Designing a minibinder for a RelE/ParE family toxin

The target is a RelE/ParE family toxin from a type II toxin-antitoxin system of Paenibacillaceae, possibly one domain of the full protein.

Target sequence: MRKVTITGSVLKRIANIQSIHFSGEETVQFQIQLIKAMQERLSAVTPFEGYKEYEKGPWANTRRIFVQGHRVYYSYDFKDDSIVVKGIKAPGMK

The starting binder is a helical protein of 65 residues: SREERRRRVVRRMIEAVREMIREGGGRLSFDERFDRMLDIVGENDEFSEFFDNEAYNRLLELIKE

Backbone model:
Amino acid sequence: MRKVTITGSVLKRIANIQSIHFSGEETVQFQIQLIKAMQERLSAVTPFEGYKEYEKGPWANTRRIFVQGHRVYYSYDFKDDSIVVKGIKAPGMK
Amino acid sequence: SREERRRRVVRRMIEAVREMIREGGGRLSFDERFDRMLDIVGENDEFSEFFDNEAYNRLLELIKE
Repeated sequence: MRKVTITGSVLKRIANIQSIHFSGEETVQFQIQLIKAMQERLSAVTPFEGYKEYEKGPWANTRRIFVQGHRVYYSYDFKDDSIVVKGIKAPGMK
Repeated sequence: SREERRRRVVRRMIEAVREMIREGGGRLSFDERFDRMLDIVGENDEFSEFFDNEAYNRLLELIKE
């Protein structure tokens, strides 16, 4: 299974997650679970499993999958033989 | 050499989090330590570059005490 790294921008978005349904403790538990779920799901992703949302431009080598309702955008990093998570969108985000 | 750089950066990342815990004097809750850990890693591009599942698991163990 491949290593999965998460960019600083994604970590900042995860750190800023808010929900009207969560207490502070529930938020931290959600963030812990989300990071674990992202890394677990993407460490075993097959080459063409993710959806290729962008056909051209700087994001052309980016695919996405859903993790706990979030769109998680990632690319393969051939230098490290790893997956790099470089975007995340919450449910309902455009 | 990239492997060596990864090892050094992860060590520095762990030390930064350990120092944050020490500066808290044992008074930070787990939730506060986790939040500050994410800030430490996310605000440093060199740290986030090497923030993989192994580093995450080590940092989680560190903040659990």

The site on the target includes a strand (V4, T5, I6), a helical stretch bearing L11, K12 and A15, and another bearing V28, I32, I35, K36 and Q39. K3 and D80 add charges from loops. All structures and binding changes here are computational predictions, with no experiment to confirm them. Each variant is built on and compared with the parent, the best design so far.

Q: G42, in the binder's second helix, only grazes target G8, L11 and K12. What does G42A do?

A: Predicted binding is improved, and this variant becomes the parent. A42 packs against target L11 and K12, although some contacts elsewhere fade, including a hydrogen bond from binder S48. The methyl group probably fills a small gap, and alanine also suits a helix better than glycine.

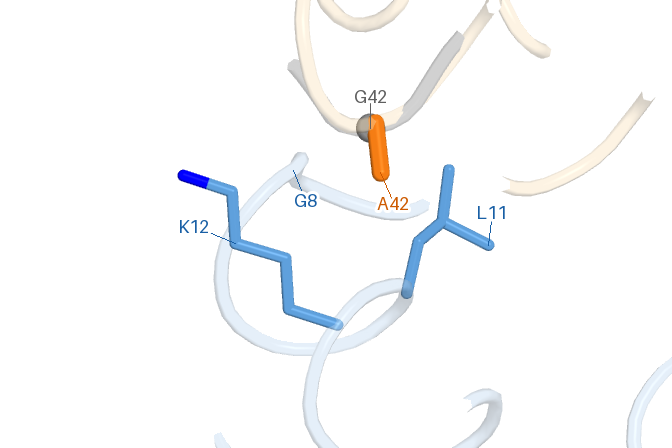
G42A beside target G8, L11 and K12, with the old side chain gray, the new one orange and target residues blue. Each close-up shows one of several predicted models, with close polar atoms joined by dashes; only those that persist from model to model count as bonds in the text.

Q: Y56, in the binder's fourth helix, hydrogen bonds to the backbone of target I32 and rests on I35 and Q39. How does Y56F fare?

A: The modelled interaction gets stronger, so F56 joins A42 in the parent. The ring now lies against target I32, I35 and K36. Without its hydroxyl it may settle better on this largely nonpolar patch, outweighing the lost hydrogen bond.

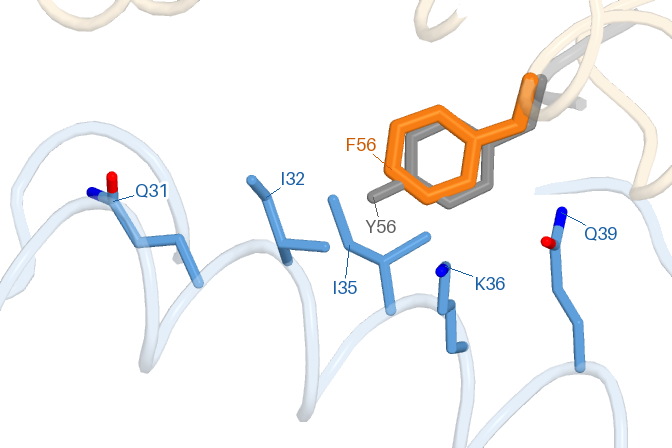
Y56F with target Q31, I32, I35, K36 and Q39.

Q: In the binder's second helix, D31 leans on target V28 and D35 has no steady partner. N57, in the fourth, brushes target K36. What comes of D31P+D35Q+N57E?

A: This variant is more likely to bind, by the model, and all three mutations enter the parent. P31 covers target G24, E25 and V28, Q35 skims A15 and Q31, and E57 makes no lasting contact. Removing a negative charge near target E25 could help, but no single mutation can be credited.

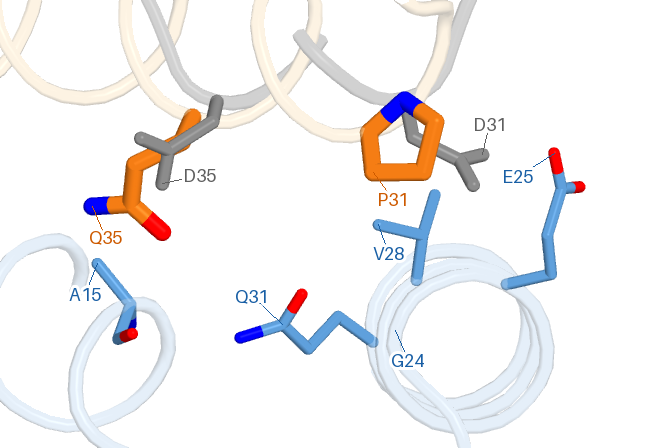
D31P+D35Q with target A15, G24, E25, V28 and Q31.

Q: Binder P31 now sits against target G24, E25 and V28. What happens with P31V?

A: Predicted binding is essentially unchanged, and the parent keeps proline. Valine reaches the same residues, suggesting that a compact nonpolar side chain is enough here.

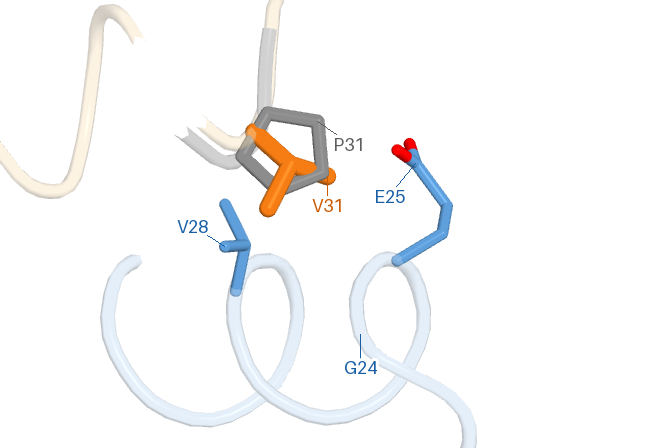
P31V with target G24, E25 and V28.

Q: R2, in the binder's first helix, forms a salt bridge with target D80. In the third helix, S48 lightly touches target T5 through G8, and E49 grazes T5. What about R2Q+S48L+E49D?

A: The combination is predicted to be neutral and is not kept. The salt bridge disappears, while L48 packs on target T7 and G8 and D49 makes a hydrogen bond to K3 involving backbone. Gains may offset losses, or these contacts may matter little.

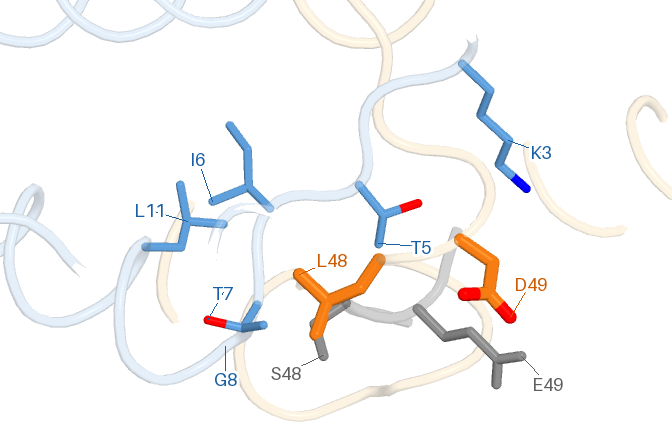
S48L+E49D with target K3, T5, I6, T7, G8 and L11.

Q: Binder R2 pairs with target D80, A42 nestles against G8, L11 and K12, and F56 lies on I32, I35 and K36. How does R2Q+A42V+F56L compare?

A: The modelled interaction gets much weaker, so the parent stands. Q2 loses D80, V42 retains L11 and K12, and L56 holds only I35. Since R2Q also appeared in a neutral variant, crowding by valine or the loss of the ring's broad surface seems a likelier cause.

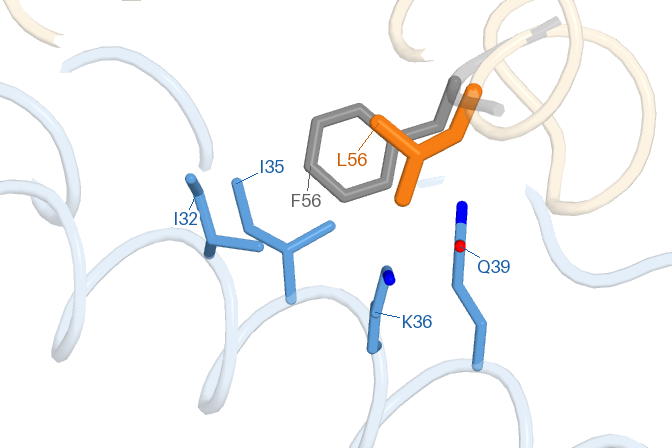
F56L with target I32, I35, K36 and Q39.

Q: R6, in the binder's first helix, puts a positive charge near the positive target K3. What is the effect of R6H?

A: Predicted binding stays about the same, and R6 remains. Histidine removes the like-charge pairing and only brushes K3, so that repulsion probably costs little.

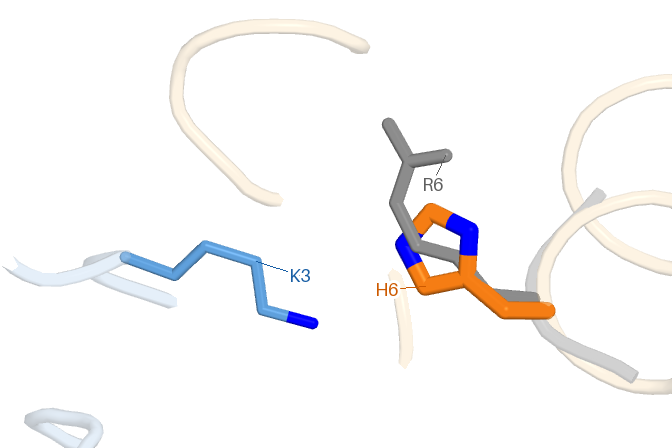
R6H with target K3.

Q: The binder's own G24, in its first helix, has no steady contact with the target. What does G24A bring?

A: The mutation is predicted to be neutral and is left out. Alanine does not reach the target either, so its methyl group presumably adds nothing to the interface.

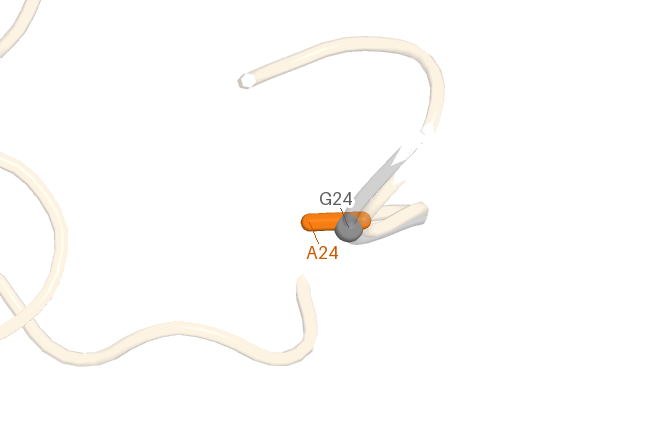
G24A in the binder, with no target residue near enough to draw.

Q: N53, in the binder's fourth helix, hydrogen bonds to the backbone of target V4 and packs against Q39. What follows from N53T?

A: By the model, the variant is about as likely to bind as the parent, which keeps N53. Threonine makes only glancing contact with V4 and Q39, so the hydrogen bond appears dispensable.

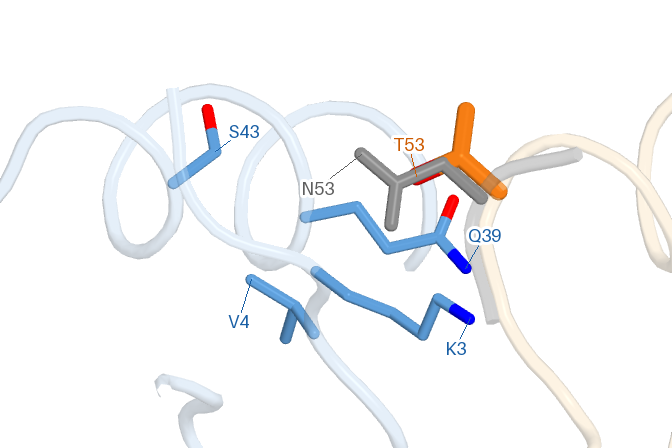
N53T with target K3, V4, Q39 and S43.

Q: Binder E3 grazes target K3, binder Q35 skims target A15 and Q31, and binder E49 brushes target T5. How does E3V+Q35S+E49I do?

A: Predicted binding is reduced, and the variant is dropped. V3 and S35 have no steady partners, and I49 still only brushes T5. Elsewhere, binder F51 leaves target I6 and N53 loses its hydrogen bond, but neutral variants have shown those losses too. The contacts give no clear explanation.

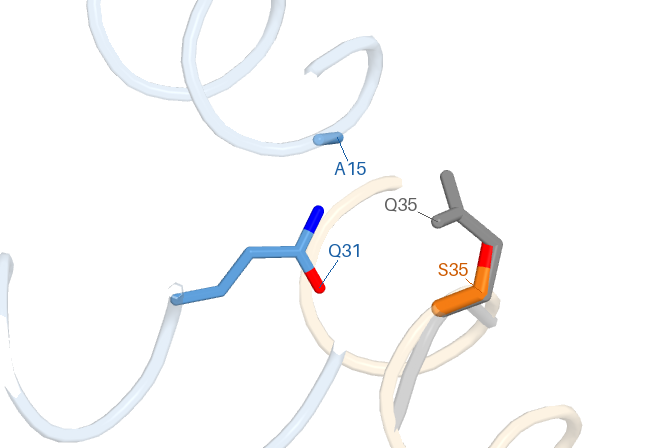
Q35S with target A15 and Q31.

Q: F51, in a binder loop, packs against target I6 and L11. What does F51W do?

A: It is predicted to be deleterious, so phenylalanine stays. W51 touches target L11 and I35 but leaves I6, and binder F56 loses I32. The larger ring may fit poorly and disturb neighbouring packing.

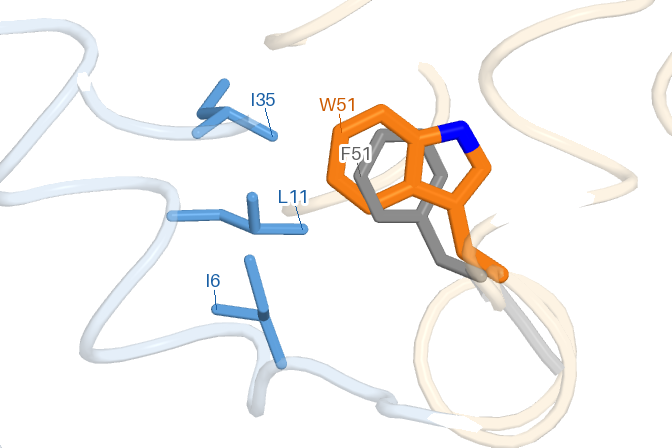
F51W with target I6, L11 and I35.

Q: F30, in the binder's second helix, rests on target V28 and I32. In the loop, F51 rests on target I6 and L11, and D52 on K3. What results from F30W+F51V+D52Q?

A: The variant is far less likely to bind, by the model, and is discarded. W30 spreads over target E25, V28, Q29 and I32, and Q52 keeps K3 while hydrogen bonding to T5. V51, however, loses L11 and only skims the strand. Valine may be too short, though either accompanying mutation could contribute.

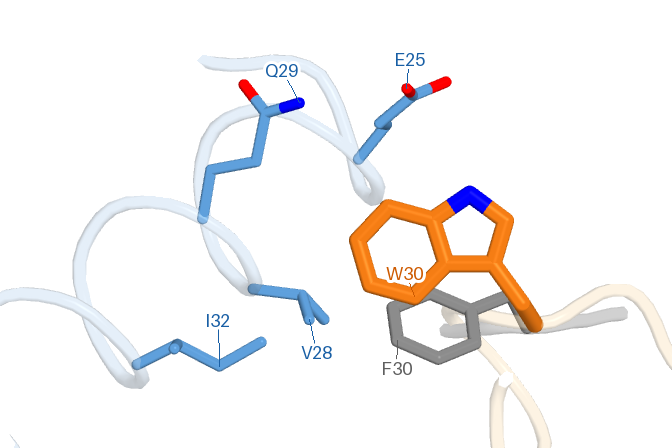
F30W with target E25, V28, Q29 and I32.

Q: E3, in the binder's first helix, makes slight contact with target K3. What does E3V do alone?

A: Predicted binding is effectively unchanged, and the parent keeps E3. Valine has no steady target contact. The earlier decline with E3V+Q35S+E49I therefore probably involves Q35S, E49I or both.

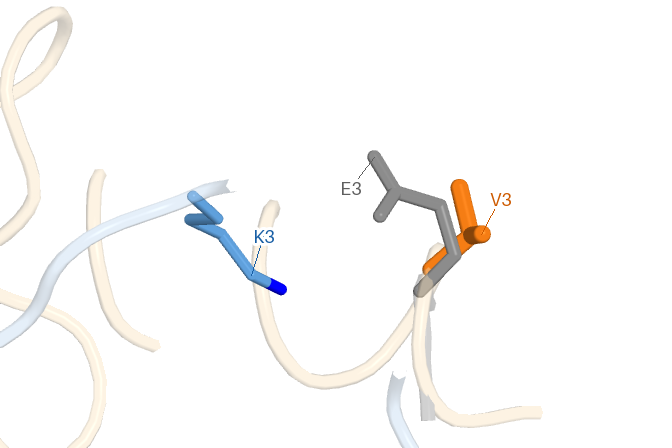
E3V with target K3.

Q: Binder R6 lies near target K3, S48 lightly touches target T5 through G8, and D52 packs on K3. What happens with R6H+S48G+D52E?

A: The modelled interaction becomes far weaker, and none of the mutations is kept. H6 grazes K3, G48 skims only T5 and I6, and E52 packs on K3 and T5. These small shifts do not explain the drop. R6H was neutral alone, so glycine may loosen the third helix, or the longer glutamate may sit badly in the loop.

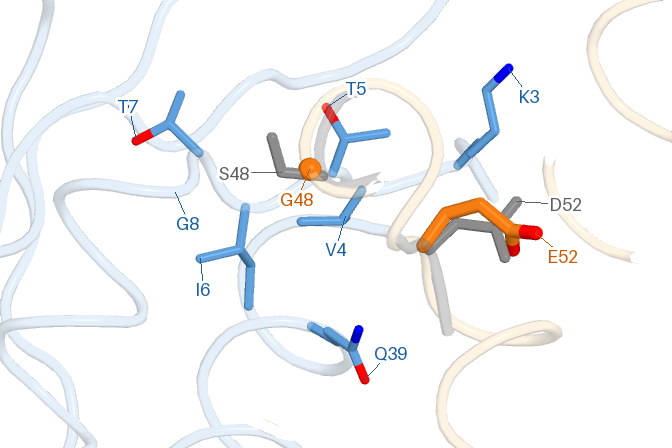
S48G+D52E with target K3, V4, T5, I6, T7, G8 and Q39.

Q: L60, in the binder's fourth helix, packs on target I32. How does L60A fare?

A: Predicted binding is reduced, so leucine stays. Alanine no longer reaches the target, and although binder F51 gains a backbone hydrogen bond with I6, that apparently does not replace the nonpolar cover on I32.

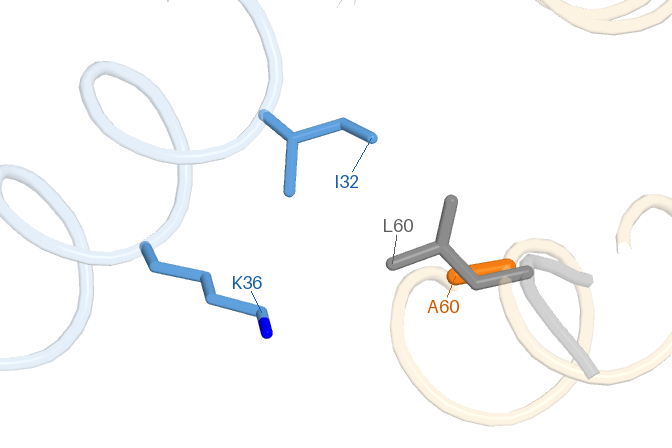
L60A with target I32 and K36.

Q: The ring of binder F51 lies against target I6 and L11. What comes of F51M?

A: The mutation is predicted to be neutral, and the parent stays. M51 loses I6 but holds L11 and makes a hydrogen bond to Q39 involving backbone. Flexible methionine may reach L11 without the bulk of tryptophan, so a ring seems optional here.

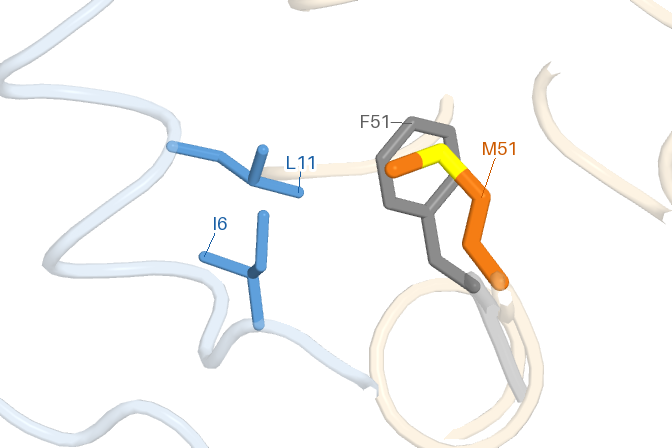
F51M with target I6 and L11.

The best design overall carries D31P+D35Q+G42A+Y56F+N57E. Its predicted binding is greatly improved over the start, and its interface is modelled with confidence.

Final sequence: SREERRRRVVRRMIEAVREMIREGGGRLSFPERFQRMLDIVAENDEFSEFFDNEAFERLLELIKE

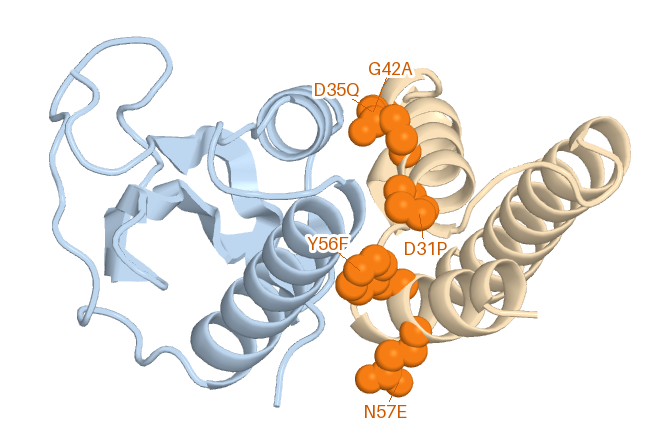
The final complex, with the target pale blue, the binder pale orange and side chains that differ from the start as orange spheres.

For this target, the predictions favor nonpolar side chains of well-matched size. Around target V28, I32 and I35, they favor phenylalanine over tyrosine at binder position 56, leucine over alanine at 60, and proline or valine at 31, with F30 and F34 completing the modelled patch. Around target L11, they favor alanine at binder position 42 and phenylalanine or methionine at 51, alongside V41 and L38, which covers target A15.

Polar contacts seem more negotiable, since variants lacking binder R2's salt bridge or N53's hydrogen bond can be predicted neutral. The predictions argue against tryptophan at binder position 51 and against trimming L60. They also suggest caution with A42V, F56L, F30W, F51V, S48G, Q35S, E49I and replacements of D52, although these appear only in combinations and none can be blamed alone.